# Variants of a minibinder against lactose-specific enzyme IIA

## The starting design and its site

The starting design was an 85-residue helical minibinder, modelled against a helical face of the lactose-specific phosphotransferase enzyme IIA component from Bacillota.

Target sequence: MEGLEFICFKIISSAGIAKSSYIKAIQCAKKGDFEKSRDLIIEGKNQFMEAHRVHLELINKEVTTGNVEVNLLLVHAEDQLISTQTCRMIAEEVIECYERIIELEKKI

Starting binder sequence: GAAEVVLDLYRDESTSQLDVILAFVYIANRLMEAGIQGGSDDAVRQLRSLVDQVRAEAPDDDEAQEGVEEVRNSPAYEVLMRRLQ

Computed backbone of the complex, before any changes:
């Protein structure tokens, strides 16, 4: 159980850091700083990659131990993988919207 | 299928290696979960196809190859591949 909790916290932490980077990327795009926005998306993707590697640890633990107890922490960790992917997709779309808005503002 | 999604990203020159490996590990992990938790033999066959095709057809993508090897060497993959035997 202790090893499972630690693995779950690692997933939640890595996913949370990735989400923070995606949100900051949106804020940079809102201000027109698209270079920093792009860098923050890359940072978020790298941190999300770490979350997927920790997720593989969980999958392997399930196979090698034959039984991984389901609890709210485990459900939360699995949910974070999905929500962080969604956050990235939305962030990239919102950033594209800001690119078009700022380009239109230059024409007036 | 799964392999086509990842290889389409690889073949698109605008796709970074980071985006290719992210797609690969996300899809591979979901297929492994479906094989283990859901008992889905179709998911296991798709996983085998995904791993084999990305390994063969994206040799110059160092990050994707690292992801392929990480999955191939995992206990979960070994168990699932033996199930197809």

Binder helix 2 supplied most of the interface. At one end, its L18, I21, L22 and V25 covered a patch formed by target K45, F48, M49 and H52. Its middle presented N29, R30 and E33 to the area around target H55 and E78, and its I36 and Q37 reached target E62. Binder helix 4, a loop and helix 5 added a flanking strip along target R53, L56, N60 and V63.

All structures and binding effects here were computed, not measured, and may be mistaken. Each variant was made from the current lead, initially the starting design, and all edits were to the binder.

## Helix 2 and the flanking strip

L22→M/E33→N was predicted to weaken binding greatly. Binder L22 had nestled among target K45, F48 and M49, while E33, farther along helix 2, had hydrogen-bonded to target H55 and touched I59. The variant could not be placed reliably, so its contacts were unknown. A more flexible methionine or a shorter asparagine could each have loosened the fit, and neither was kept.

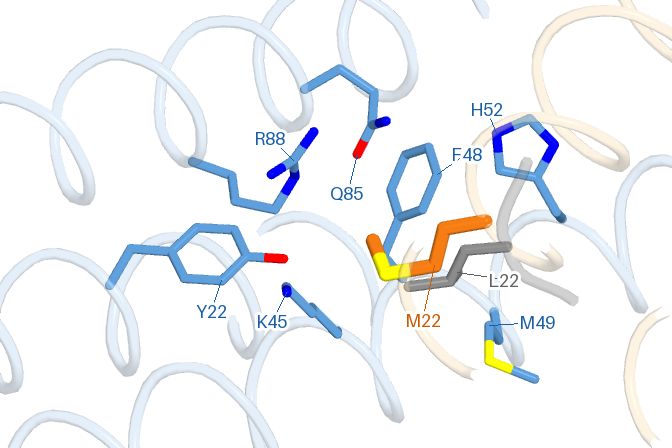
Binder L22→M beside target K45, F48 and M49, with the old side chain in gray, the new one in orange and target residues in blue. Only one of the repeated predictions is pictured each time, with dashes for its possible hydrogen bonds; only those that persist from model to model count as bonds in the text.

For L22→R alone, the predicted effect was negative. No dependable pose emerged, but leucine had occupied a largely nonpolar site made of target F48, M49 and the K45 side chain. Arginine probably suited it poorly, bringing a positive charge that is costly to bury and unwelcome beside a lysine.

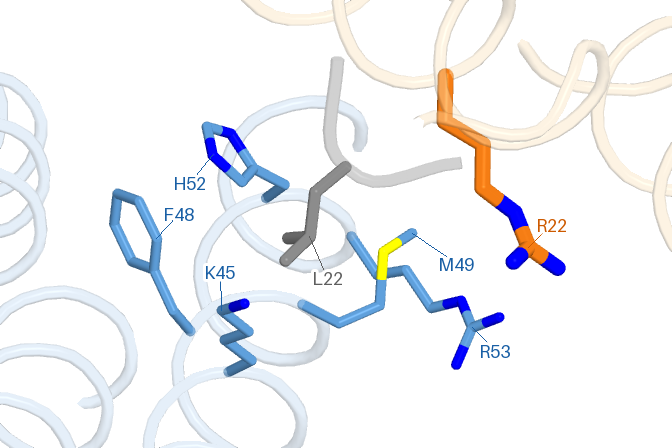
Binder L22→R, overlaid on the current lead's pose, near target K45, F48 and M49.

R30→I/V79→L was expected to hurt badly. Binder R30 had formed a salt bridge with target E78, which isoleucine cannot do, and binder V79 in helix 5 had rested against target V63, where leucine may have been too bulky. With the variant's placement uncertain, the cost could not be assigned to either edit.

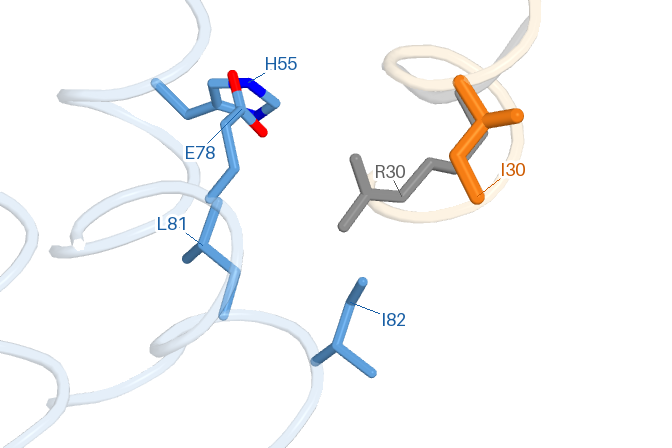
Binder R30→I with target H55, E78, L81 and I82.

The pair I36→V/E70→H was predicted to be harmful, and its bound arrangement was unresolved. Binder I36 had lain against target E62 and V63, and binder E70 in helix 4 had paired with target R53. Valine offers one carbon less and histidine carries no negative charge, so reduced packing and a lost salt bridge were both plausible causes.

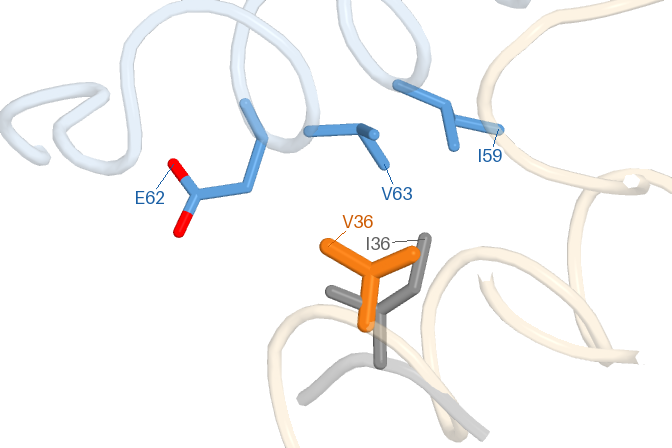
Binder I36→V next to target I59, E62 and V63.

D19→T/R30→Y had a strongly negative predicted effect. Both edits removed a charge from helix 2, where D19 had bridged to target K45 and R30 to target E78. Losing both pairings, or having to accommodate a tyrosine ring, may have unsettled the helix, although there was no trustworthy model in which to check.

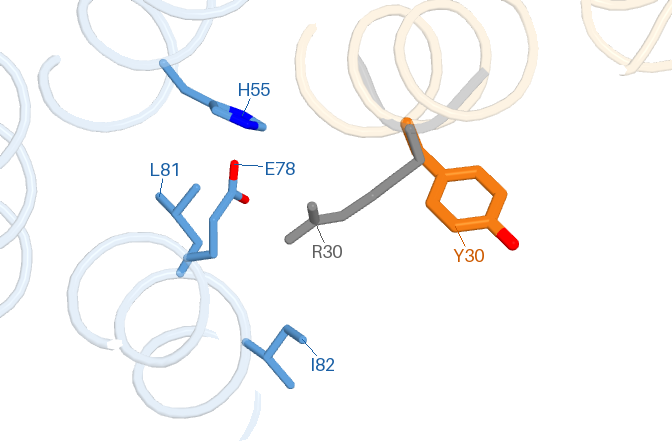
Binder R30→Y, superimposed on the current lead's pose, with target H55, E78, L81 and I82.

N29→D/Q37→R left predicted binding about the same. Binder N29 had hydrogen-bonded to the backbone of target H52 and to H55. The aspartate kept the H55 bond but lost the backbone bond, consistent with its lack of an amide donor. Binder Q37 had hydrogen-bonded to target E62, whereas R37 formed salt bridges with both E62 and E78. Meanwhile, binder R30 lost target E78, and binder E33 lost target H55 and I59. Gains and losses may have cancelled, and the current lead was unchanged.

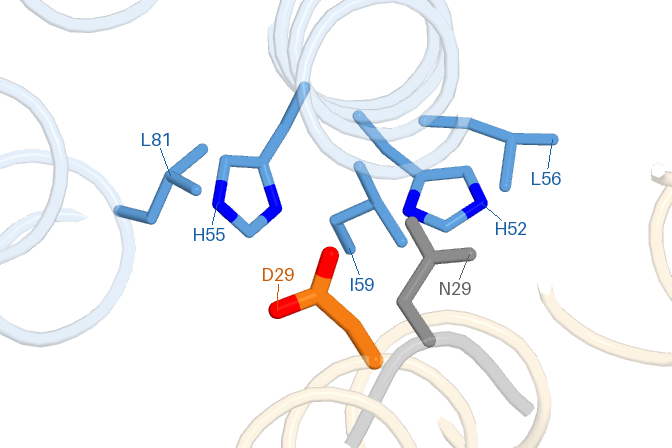
Binder N29→D among target H52, H55, L56 and I59.

S74→Y/A76→L was predicted to be very harmful. Binder S74, in the loop, had touched target L56. Binder A76, in helix 5, had tucked against target I59 and V63, close enough for its backbone to hydrogen-bond to target N60. The variant gave no reliable complex, possibly because larger side chains held this closely fitting corner away from the target.

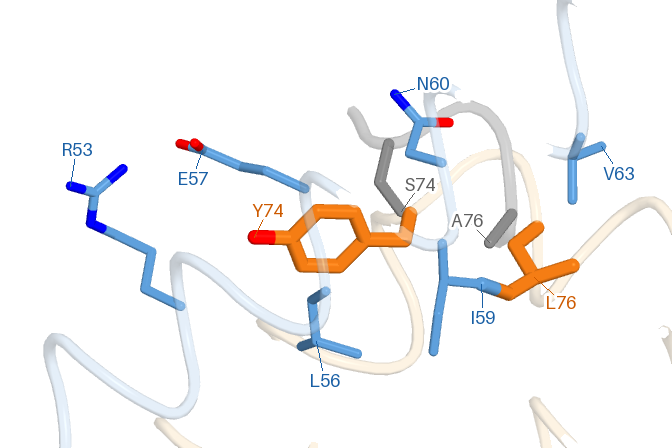
Binder S74→Y/A76→L facing target L56, I59, N60 and V63.

N29→D/E33→L was expected to hurt. Both original residues had hydrogen-bonded to target H55 and touched I59, and binder N29 had also held the target backbone at H52. Leucine cannot form side-chain hydrogen bonds and charged aspartate cannot donate them, so together they may have stripped too much from this polar cluster. The new contacts could not be established.

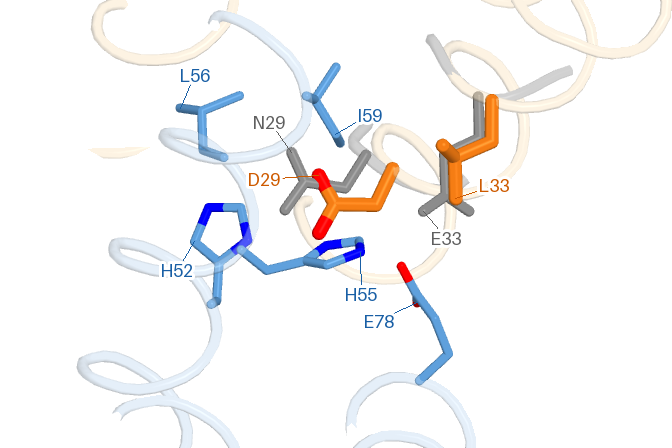
Binder N29→D/E33→L near target H52, H55, I59 and E78.

With E33→D/E70→I, binding was predicted to weaken sharply, and the pose was uncertain. Aspartate retained the negative charge that binder E33 had placed near target E78, with less reach toward target H55 and I59. Isoleucine at binder position 70 ruled out the salt bridge to target R53. Both variants that replaced E70 had fared poorly, suggesting that the bridge mattered, though each carried a second edit.

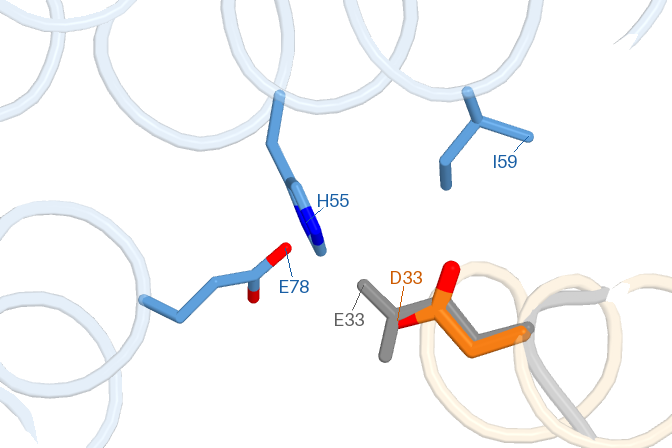
Binder E33→D, laid over the current lead's pose, beside target H55, I59 and E78.

## Around target K45, M49, H52 and N60

The predicted effect of L18→A/Y26→F was negative. Binder L18 had leaned on target K45, and binder Y26 on target H52. Alanine would cover less of the lysine's hydrocarbon stem, while phenylalanine keeps the ring and drops only the hydroxyl. Trimming L18 seemed the likelier cause, but neither edit was isolated and no credible pose was available.

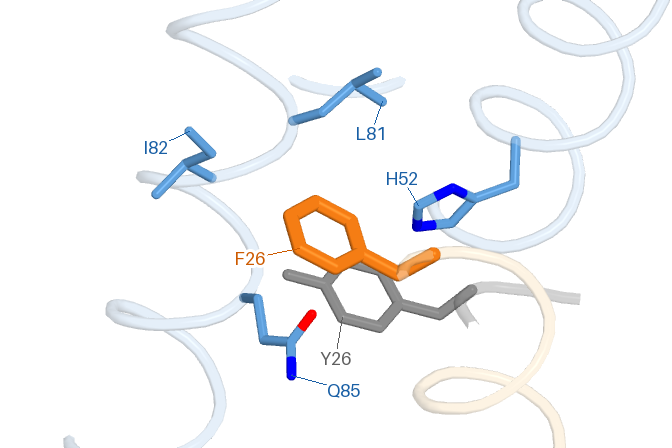
Binder Y26→F with target H52, L81, I82 and Q85.

L18→D/P75→E was predicted to weaken binding. Aspartate might in principle have paired with target K45, but it lacks the nonpolar surface that binder L18 had laid against that residue. Binder P75 had touched target N60 from the start of helix 5, where its rigidity may have helped position the backbone. The variant's placement was too doubtful to distinguish these explanations.

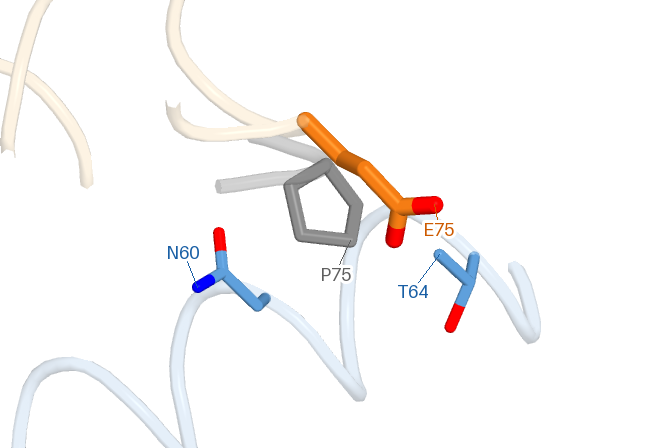
Binder P75→E beside target N60 and T64.

L18→H/V25→K was expected to hurt severely, and its contacts could not be read. Besides replacing the leucine next to target K45, it put a charge where binder V25 had sat against target M49 and H52. Partly burying a lysine there was a plausible penalty. The starting design remained the current lead.

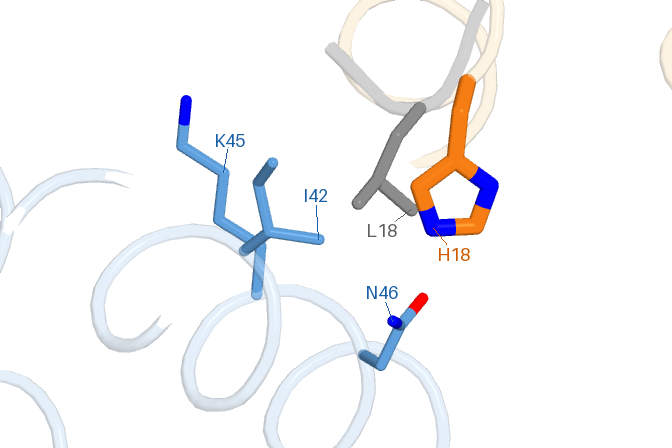
Binder L18→H, overlaid on the current lead's pose, with target I42, K45 and N46.

## Helix 2 from target K45 to E62 and E78

V25→M/E33→L was predicted to strengthen binding. Binder M25 touched target M49 and H52 as valine had, and its longer, flexible chain may have filled the space better. Binder L33 gave up the hydrogen bond to target H55 but kept contact with I59 and removed a negative charge near target E78. Either edit could have supplied the gain. Since L33 had also appeared in N29→D/E33→L, its partner edit evidently mattered. The variant carrying M25 and L33 became the current lead.

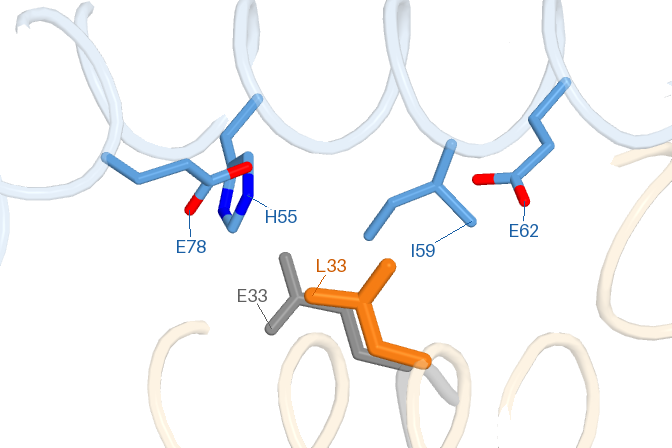
Binder E33→L among target H55, I59, E62 and E78.

For D19→E/N29→H, the predicted effect was strongly negative. In the current lead, D19 bridged to target K45 while lying near target E92, and N29 bonded to the backbone of target H52 while touching L56 and I59. A longer acid might have approached E92 too closely, or a histidine ring might not have fitted the asparagine's site. No reliable pose settled the question, and both edits were dropped.

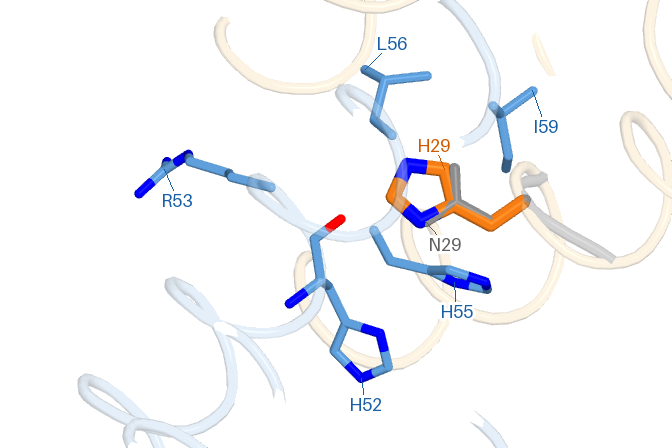
Binder N29→H, superimposed on the current lead's pose, with target H52, H55, L56 and I59.

Q37→R alone was predicted to be very helpful. Binder Q37 had offered target E62 a neutral hydrogen bond, whereas arginine stayed against E62 and formed salt bridges with both it and target E78. Binder M32 gained contact with target I59, and binder R30 lost its bridge to E78. A long, positive side chain appeared well matched to these neighbouring acids. In hindsight, N29→D may have masked this benefit earlier, although binder positions 25 and 33 had also differed then. R37 joined the current lead.

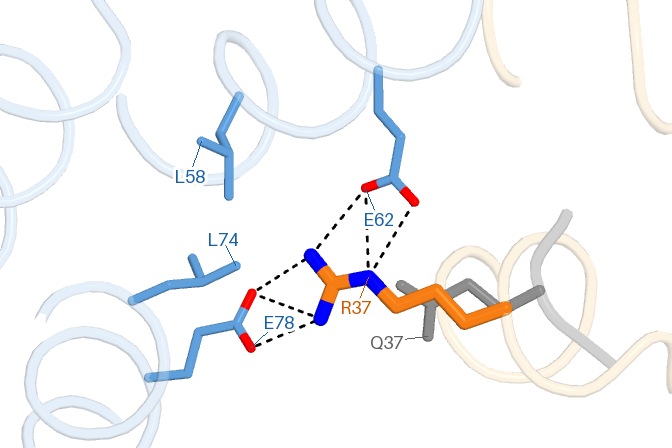
Binder Q37→R with target L58, E62, L74 and E78.

## Beside target M49 and H52

I21→A was predicted to be harmless, with binding essentially unchanged. Alanine still touched target M49, suggesting that the rest of the isoleucine had added little. Binder D19 gained a salt bridge to target R88, but this brought no clear overall advantage, and the current lead kept I21.

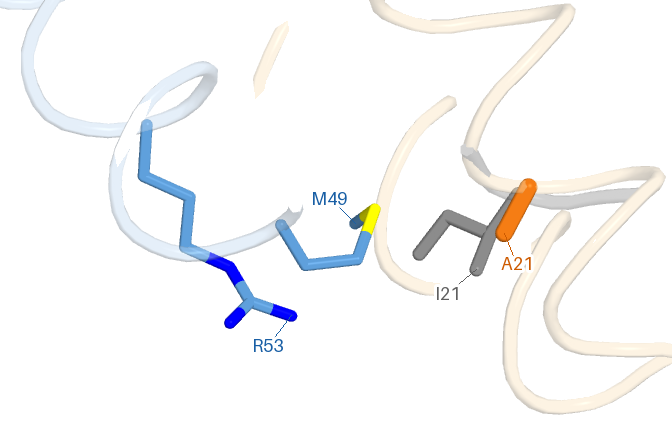
Binder I21→A near target M49 and R53.

I21→A/Y26→S was expected to help. Binder A21 again met target M49, while S26 only grazed target H52, against which the tyrosine had rested. Because I21→A alone had been neutral, the gain pointed to Y26→S, at least alongside A21. The contacts did not explain why the smaller side chain was preferred. Both edits were carried forward.

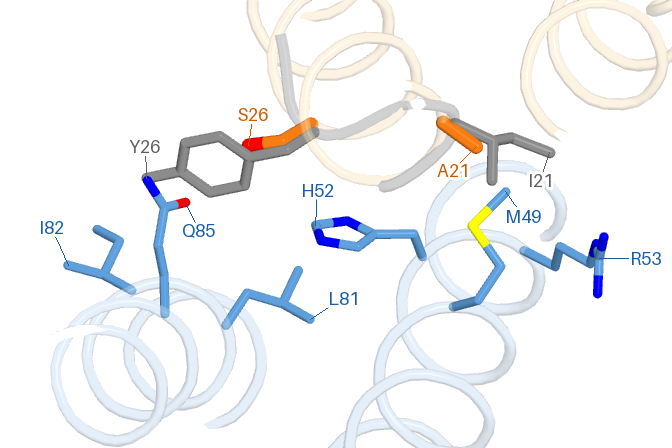
Binder I21→A/Y26→S with target M49, H52, R53, L81, I82 and Q85.

## The complete interface

That last variant was the best overall and was predicted to bind far more strongly than the start. It carried I21→A/V25→M/Y26→S/E33→L/Q37→R, and its interface was modelled with confidence.

Final binder sequence: GAAEVVLDLYRDESTSQLDVALAFMSIANRLMLAGIRGGSDDAVRQLRSLVDQVRAEAPDDDEAQEGVEEVRNSPAYEVLMRRLQ

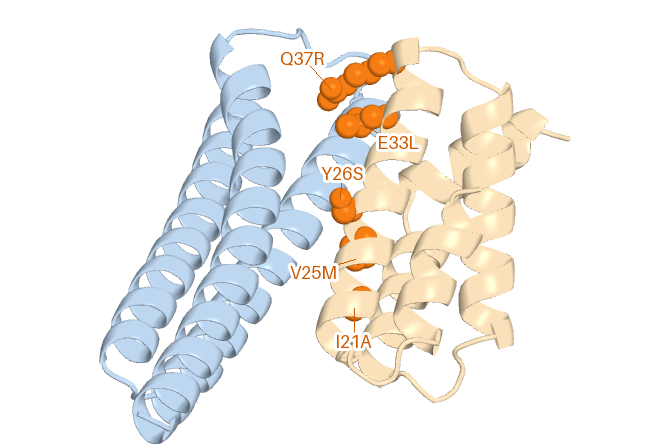
The whole final complex, with the target in pale blue, the binder in pale orange and side chains that differ from the start as orange spheres.

## What this target wants from a binder

The predictions favored a mostly nonpolar helical face with complementary charges at its ends. The clearest single gain came from arginine at binder position 37, spanning target E62 and E78. At the other end, binder D19 paired with target K45 and R88. Between them, binder L18, L22 and M25 covered the patch of target K45, F48, M49 and H52, while binder M32, L33 and I36 followed target L56, I59 and V63. Asparagine appeared to suit binder position 29, where it bonded to the target backbone. Small side chains sufficed at binder position 21 and, in that setting, were preferred at 26.

On the flank, the favored design set E66 and E70 against target R53 and kept compact residues at S74, P75, A76 and V79, close to target L56, N60 and V63.

The predictions argued most directly against arginine at binder position 22. More tentatively, because the edits came in pairs, they disfavored lysine at 25, aspartate or histidine at 29, bulky residues at 74 and 76, and replacing L18 or E70. Both variants that replaced binder R30 also fared very poorly, even though its salt bridge to target E78 was absent from the final design.